# Exploring a nanobody interface with IbpA

The target was the HSP20-family molecular chaperone IbpA from Tenuibacillus multivorans.

Target sequence: MELINDFFQSKHHQSLMHNIDQIFQPNQKIIPIDISENRSFFIITATLAGIPKENINLELMGDQLIININHKNNPYEKRKVDLPSYVTPNGMKARHRDGILQIKFPKIKGESIEIN

Starting nanobody, numbered sequentially along the chain: QVQLQESGGGLVAAGGSLRLSCAASGNVSSIYSVGWYRQAPGKERELVASIRSDGGTNYADSVKGRFTISRDNAKNTVYLAMASLKPEDTAVYYCAAIDRSVPVKIPIDGEPEPYWGQGTQVTVSS

In silico complex, binder last:
């Protein structure tokens, strides 16, 4: 009985992870991003090999960075990245080189602060 | 549409103090962030300090401990208090605002296009 349940749960877990992947990527790819920080900056990096910079559209809308790839042969879904409360859009910069998009936001006082 | 007006610049001796004001008018309820920038002759414009609508601040290393950014929400005004002024602080000072309710395009290899003030001159004599 328990061995049968163990097999069932293993299959159910695999099926669930497959279903989650399909839900998040229906007909378009999600733009892959990496988020990193140093003392001064919050950094968003996207590797967009083969995508020219003229096909990359960046917008700020409030506290969201919006990345849109407008390329006929590229099925990427628009990506919205929530910005943390400790960054400022003043002094932010975006650059694209060798298929790598990097977006830097200055940090407020160089750190994330919560009272605890 | 947001309009920004700087004031408070002038001539001051080294070691002195000034307070700059950035008064915002127009559709100001959605201003997300205000920054003070400066541009000296022959140099690029640089961010000096910024303040978010929630009060978070950021300062350039060259002004930390000497400059303080603050705001008065009732007056829709952001201040830059400048103390211990040095001749290298001589520049035209600009305020700039980013509105959270309006999409702001970000050029690749560039900076966002905020609303800019007209600028106010600060001259620090030695």
């Amino acid at each position: 009985m328990e061995l049968i349940n163990d097999f069932f749960q293993s299959k159910h877990h695999q099926s669930l992870m497959h279903n989650i992947d399909q839900i998040f990527q229906p007909n378009q790819k999600i733009i892959p991003i990496d988020i990193s920080e140093n003392r001064s900056f919050f950094i968003i990096t996207a590797t967009l090999a083969g995508i020219p910079k003229e096909n990359i559209n960046l917008e700020l809308m409030g506290d969201q960075l919006i990345i849109n790839i407008n390329h006929k042969n590229n099925p990427y879904e628009k990506r919205k990245v929530d910005l943390p409360s400790y960054v400022t859009p003043n002094g932010m910069k975006a650059r694209h080189r060798d298929g790598i998009l990097q977006i830097k936001f200055p940090k407020i006082k160089g750190e994330s602060i919560e009272i605890n | 549409q947001v309009q920004l007006q700087e004031s408070g610049g002038g001539l001051v001796a080294a070691g002195g103090s000034l307070r700059l004001s950035c008064a915002a008018s127009g559709n100001v309820s959605s201003i997300y962030s205000v920054g003070w920038y400066r541009q000296a002759p022959g140099k690029e414009r640089e961010l000096v300090a910024s303040i978010r609508s929630d009060g978070g601040t950021n300062y350039a290393d060259s002004v930390k401990g000497r400059f303080t950014i603050s705001r008065d929400n009732a007056k829709n005004t952001v201040y830059l208090a400048m103390a211990s002024l040095k001749p290298e602080d001589t520049a035209v000072y600009y305020c700039a605002a980013i509105d959270r309710s309006v999409p702001v395009k970000i050029p690749i290899d560039g900076e966002p296009e905020p609303y800019w003030g007209q600028g106010t001159q600060v001259t620090v004599s030695s």

All structures and binding effects described here were computed, and none were measured.

## Design 1: I106V

I106V tied with the parent, the starting nanobody, in predicted binding. In CDR3, Ile106 formed a backbone hydrogen bond with target Leu58 and packed against target Leu58, Glu59, Leu60 and Met92. The shorter valine gave up only the Glu59 contact, so either branched hydrophobic residue seemed to suit this patch. The parent was kept.

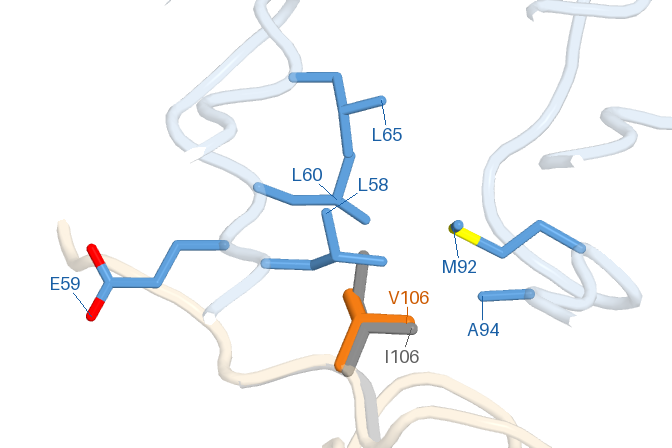
I106V near target Leu58, Glu59, Leu60 and Met92, with the old side chain gray, the new one orange and target residues blue. These views use one predicted model apiece and draw its polar contacts as dashes; only those that persist from model to model count as bonds in the text.

## Design 2: I98Q

Given I98Q, the design was expected to roughly equal the parent in binding. Glutamine rested against target Pro89, as this CDR3 isoleucine had, suggesting that the contact tolerated a polar tip. Binder Arg52 gained a salt bridge with target Asp63, without evident benefit. Ile98 stayed.

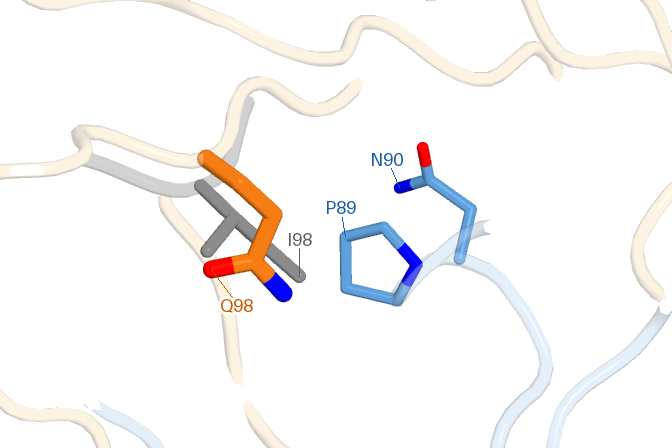
I98Q beside target Pro89 and Asn90.

## Design 3: S50R

The modeled complex suggested that S50R greatly loosened binding. Ser50, in CDR2, had hydrogen-bonded to target Thr88 and nestled against target Asn90. Arginine lay against target Ser85 instead, and the pose shifted, breaking the contacts of binder Tyr32 and Ser33 with the target's Pro89–Asn90 loop. It was probably too bulky for the space, and was dropped.

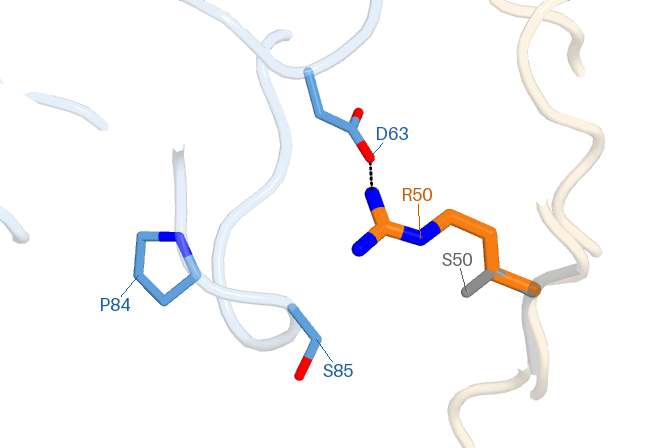
S50R near target Asp63, Pro84 and Ser85, with the old binder superimposed on the new pose.

## Design 4: R52K and K105R

R52K with K105R had the advantage over the parent in predicted binding. In CDR2, Lys52 preserved arginine's hydrogen bonds to the backbone of target Ser85 and Val87, still leaned on target Ile108, and traded packing on target Ser85 for Thr88. CDR3 position 105 only grazed target Leu58 and Glu59 with either residue. Binder Glu111 lost its salt bridge to target Lys93. The slimmer lysine may have fitted better, but neither change was tested alone. This design became the parent.

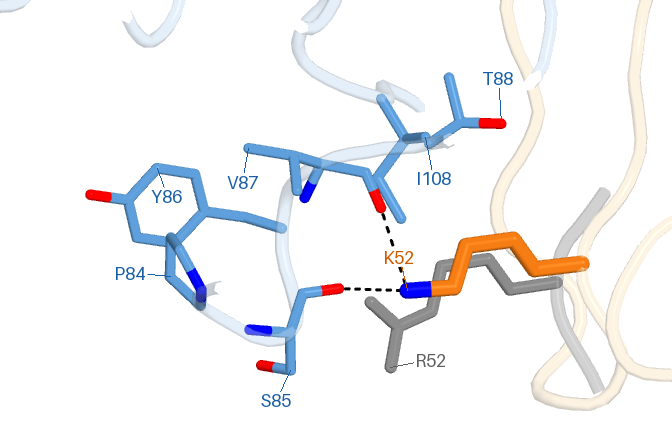
R52K among target Ser85, Val87, Thr88 and Ile108.

## Design 5: R100S and S101R

With R100S and S101R, the design was expected to fall short of the parent in binding. Before and after, both CDR3 positions made only glancing contact around target Met61, so the relocated positive charge found no partner. Packing on target Glu59 passed from binder Ile106 to Pro103. These small differences did not explain the decline, and the pair was discarded.

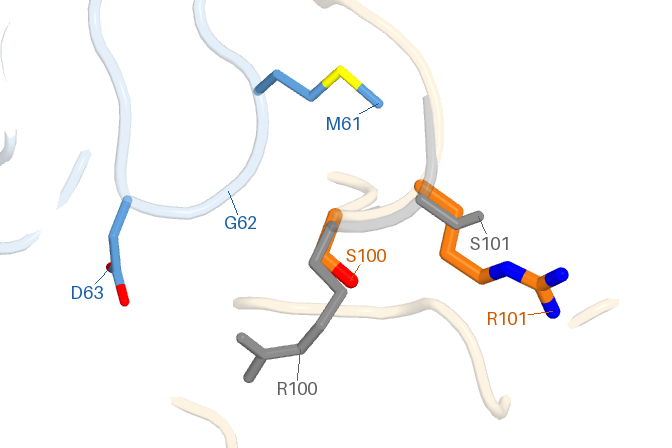
R100S and S101R near target Met61, Gly62 and Asp63.

## Design 6: Y32G and I108V

Modeling indicated that Y32G with I108V weakened binding sharply. In CDR1, Tyr32 had hydrogen-bonded to target Asp63 and packed against it and Pro89, whereas glycine made no lasting contact. In CDR3, Val108 still met target Lys53, Ile56, Leu58 and His96, but lost isoleucine's reach to Arg95. Removing the aromatic ring seemed the likelier cause, though the effects were not separated. Neither change was kept.

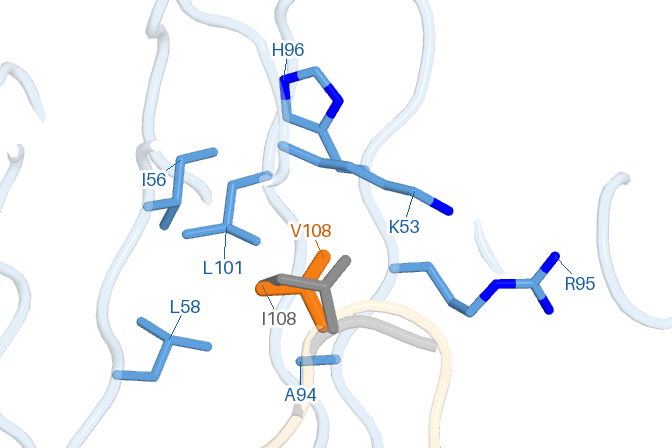
I108V among target Lys53, Ile56, Leu58, Arg95 and His96.

## Design 7: V34L

Between V34L and the parent, predicted binding favored the variant. Val34, in CDR1, had only brushed target Asn90, and leucine had no persistent target contact. Elsewhere, binder Gly55 gained a backbone hydrogen bond with target Ser112, and binder Glu111 regained its bridge to target Lys93. The benefit was presumably indirect, perhaps through packing within the nanobody. This design became the parent.

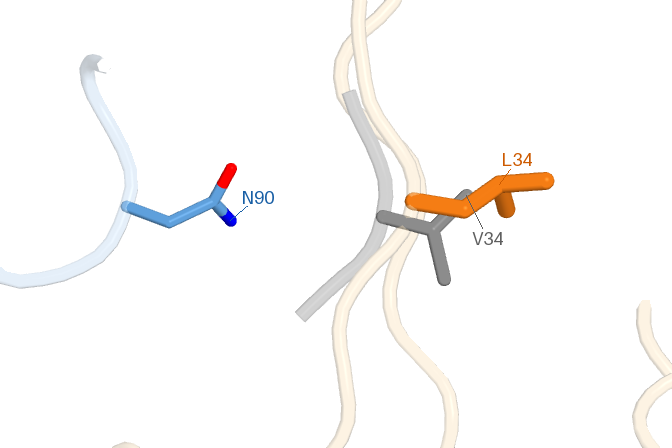
V34L near target Asn90.

## Design 8: S101I and V104R

Given S101I and V104R, the design was expected to bind less well than the parent. In CDR3, position 101 remained at the fringe of target Met61, and Arg104 kept valine's backbone hydrogen bond with target Leu60. Neither larger side chain added a firm contact, while binder Tyr32, Gly55 and Thr57 lost hydrogen bonds. The cause remained unclear, and the parent stood.

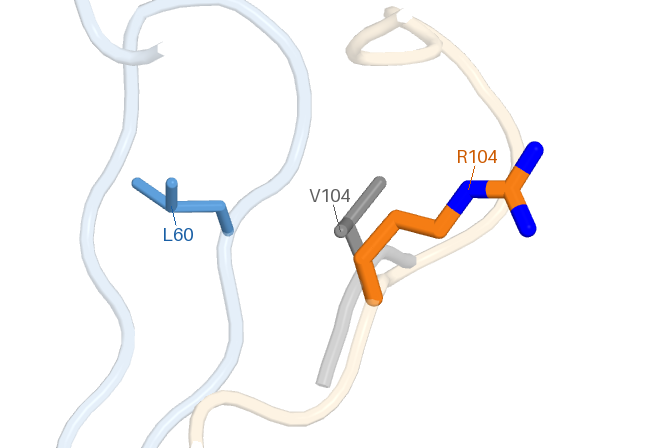
V104R beside target Leu60.

## Design 9: S50I and P103Q

The model suggested that S50I with P103Q greatly loosened binding. Ile50 touched target Thr88 as well as Asn90, but framework Tyr37 lost its hydrogen bond to that asparagine. In CDR3, Gln103 added target Glu59 to proline's contact with target Met61. Crowding at position 50 would agree with S50R, although losing proline's rigidity could also have mattered. Both changes were dropped.

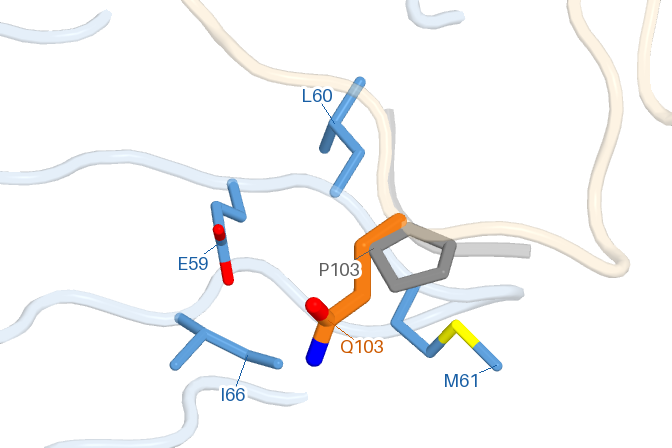
P103Q near target Glu59, Leu60 and Met61.

## Design 10: T57K and S101G

T57K with S101G left a large advantage to the parent in predicted binding. In CDR2, Thr57 had formed backbone hydrogen bonds with target Lys109 and Gly110, which lysine exchanged for a salt bridge with target Glu114. Gly101, like serine, scarcely met target Met61, but neighboring binder Arg100 lost its backbone bond to target Gly62. Glycine may have made CDR3 too flexible, though either change could have been responsible. The parent was retained.

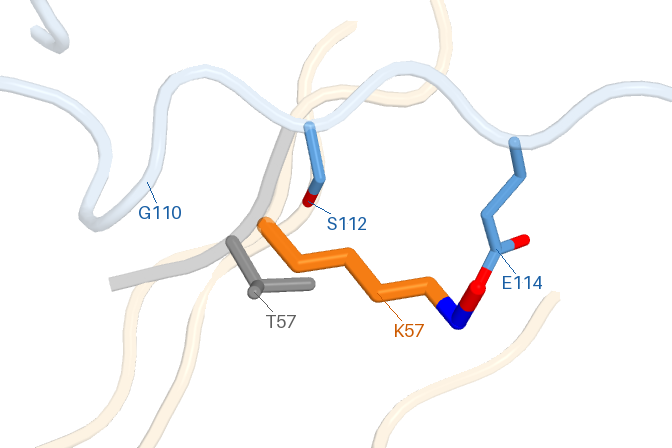
T57K near target Gly110, Ser112 and Glu114.

## Design 11: R100Q

With R100Q, the design was expected to bind about as well as the parent. Glutamine lost arginine's backbone hydrogen bond with target Gly62 and only skimmed target Met61 and Gly62. The bonds from binder Gly55 and Thr57 to target Ser112 and Gly110 also disappeared. Neither these bonds nor the charge appeared essential. Arg100 stayed.

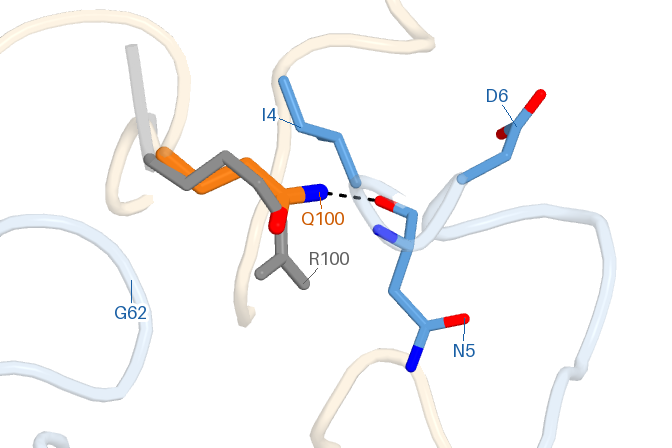
R100Q with target Ile4, Asn5, Asp6 and Gly62, the old binder superimposed on the new pose.

## Design 12: T57N and S101R

The modeled complex pointed to weaker binding with T57N and S101R. Asn57 lost threonine's backbone bonds and lay loosely beside target Ile108 and Lys109, while Arg101 hardly touched target Met61. Binder Tyr32 also lost its hydrogen bond to target Asp63. Ser101 had now been replaced in several unfavorable pairs, suggesting a role in loop shape, but never alone. The pair was discarded.

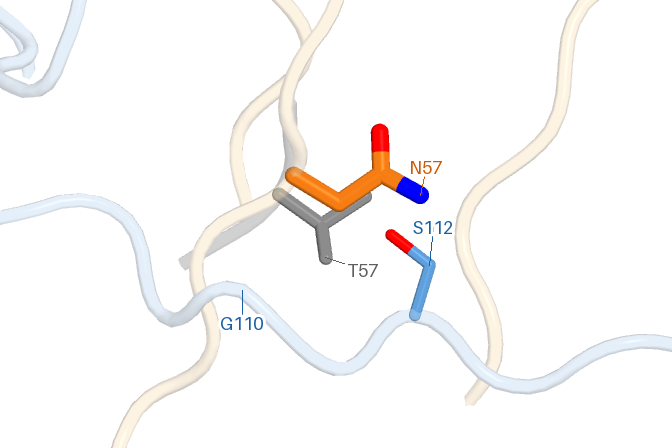
T57N near target Gly110 and Ser112.

## Design 13: G55E and G110I

G55E with G110I fell far behind the parent in predicted binding. Binder Gly55, in CDR2, had formed a backbone hydrogen bond with target Ser112, and binder Gly110, in CDR3, had lightly touched target Met92, Lys93 and Ala94. The variant could not be placed reliably, so its contacts were unknown. Glycine permits tight turns and close approaches, which either replacement might have prevented. Both glycines stayed.

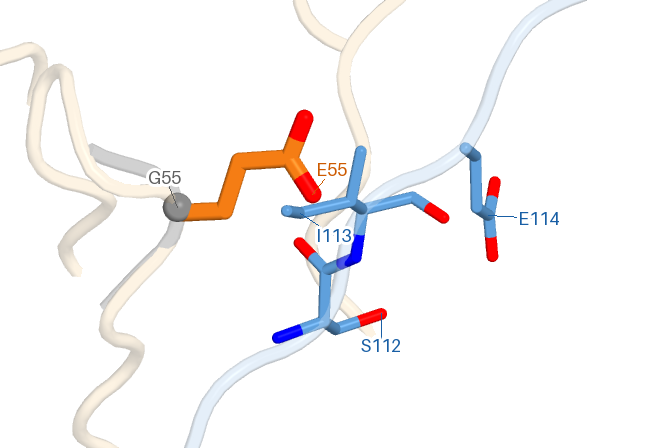
G55E near target Ser112, Ile113 and Glu114, with the variant superimposed on the earlier design's pose.

## Design 14: P114Q

Given P114Q, the design was expected to surpass the parent in binding. This CDR3 proline had no stable target contact, and glutamine only just reached target Asn90. However, binder Val104 now packed against target Leu60, and binder Ile108 against target Arg95, while binder Gly55, Thr57 and Arg100 lost backbone bonds. Releasing proline's constraint may have let CDR3 settle more closely. This design became the parent.

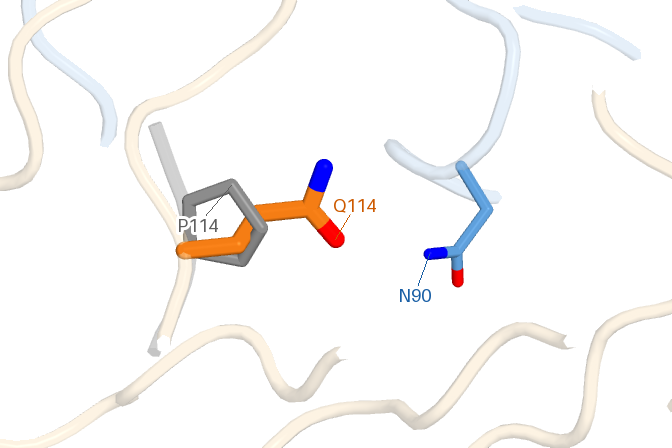
P114Q near target Asn90.

## Design 15: T57D

Modeling suggested that T57D left binding essentially unchanged. Aspartate lost threonine's backbone hydrogen bond with target Lys109 and made only faint contact with it and target Ile108. Losing that bond was therefore unlikely to explain, by itself, the earlier results with lysine and asparagine here. Thr57 was kept.

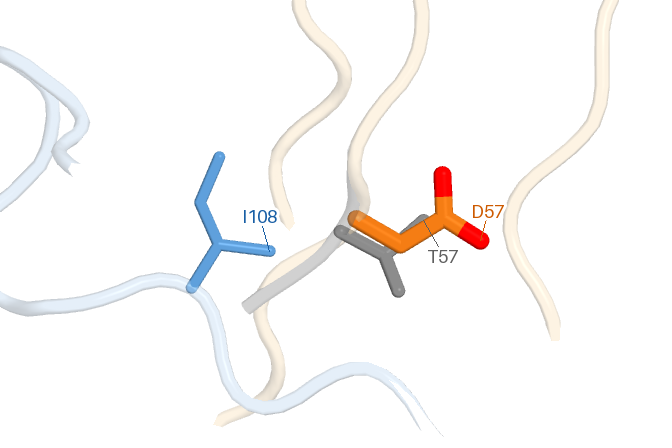
T57D beside target Ile108.

## Design 16: N58D

N58D and the parent were about level in predicted binding. In CDR2, Asn58 had packed against target Thr88, whereas aspartate only skirted it and target Pro106, Lys107 and Ile108, forming no salt bridge. Binder Lys52 also lost its packing on target Ile108. These contacts seemed to matter little, and the parent stood.

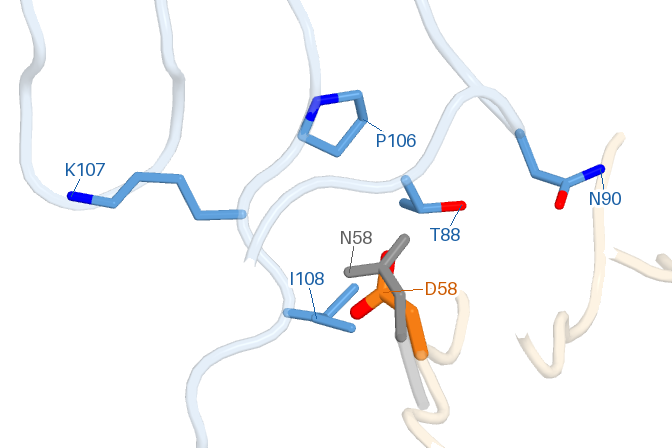
N58D among target Thr88, Asn90, Pro106, Lys107 and Ile108.

## What the predictions favored

The best was design 14, carrying V34L, R52K, K105R and P114Q. It had a confidently modeled interface and was predicted to bind far better than the starting nanobody.

Final sequence: QVQLQESGGGLVAAGGSLRLSCAASGNVSSIYSLGWYRQAPGKERELVASIKSDGGTNYADSVKGRFTISRDNAKNTVYLAMASLKPEDTAVYYCAAIDRSVPVRIPIDGEPEQYWGQGTQVTVSS

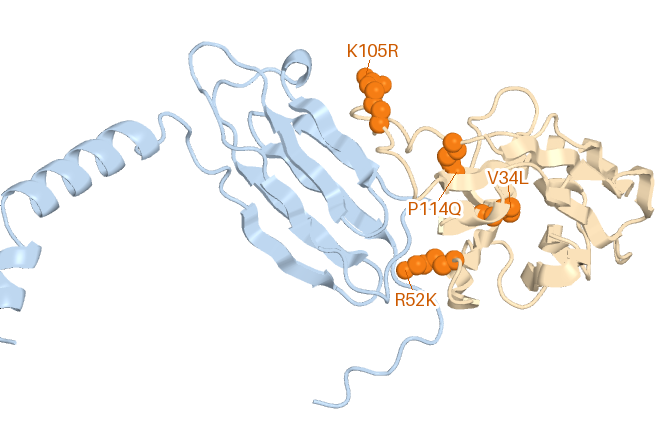
The final complex, with the target pale blue, the binder pale orange and side chains differing from the start as orange spheres.

The predictions favored a binder that held two regions of the target. Along the Leu58–Met61 strand and nearby Met92, CDR3 combined backbone pairing through Val104 and Ile106 with nonpolar packing from those residues, Pro103, Ile108 and Pro112. Valine also served at 106. Binder Asp109 supplied a negative charge for target Lys53.

Around the target's Ser85–Asn90 stretch, the favored binder placed Tyr32 and Ile98 against Pro89, offered Asn90 hydrogen bonds from Ser33 and Tyr37, and kept a small serine at 50. Its Lys52 donated hydrogen bonds to the target backbone. Leu34 and Gln114 appeared to help indirectly, while positions 98 and 100 tolerated glutamine, and 57 and 58 aspartate.

Above all, the predictions argued against bulk at binder position 50. On the weaker evidence of paired changes, they also discouraged stripping away Tyr32 or replacing Ser101, Gly55 or Gly110. A new salt bridge alone was no reliable sign of a better design.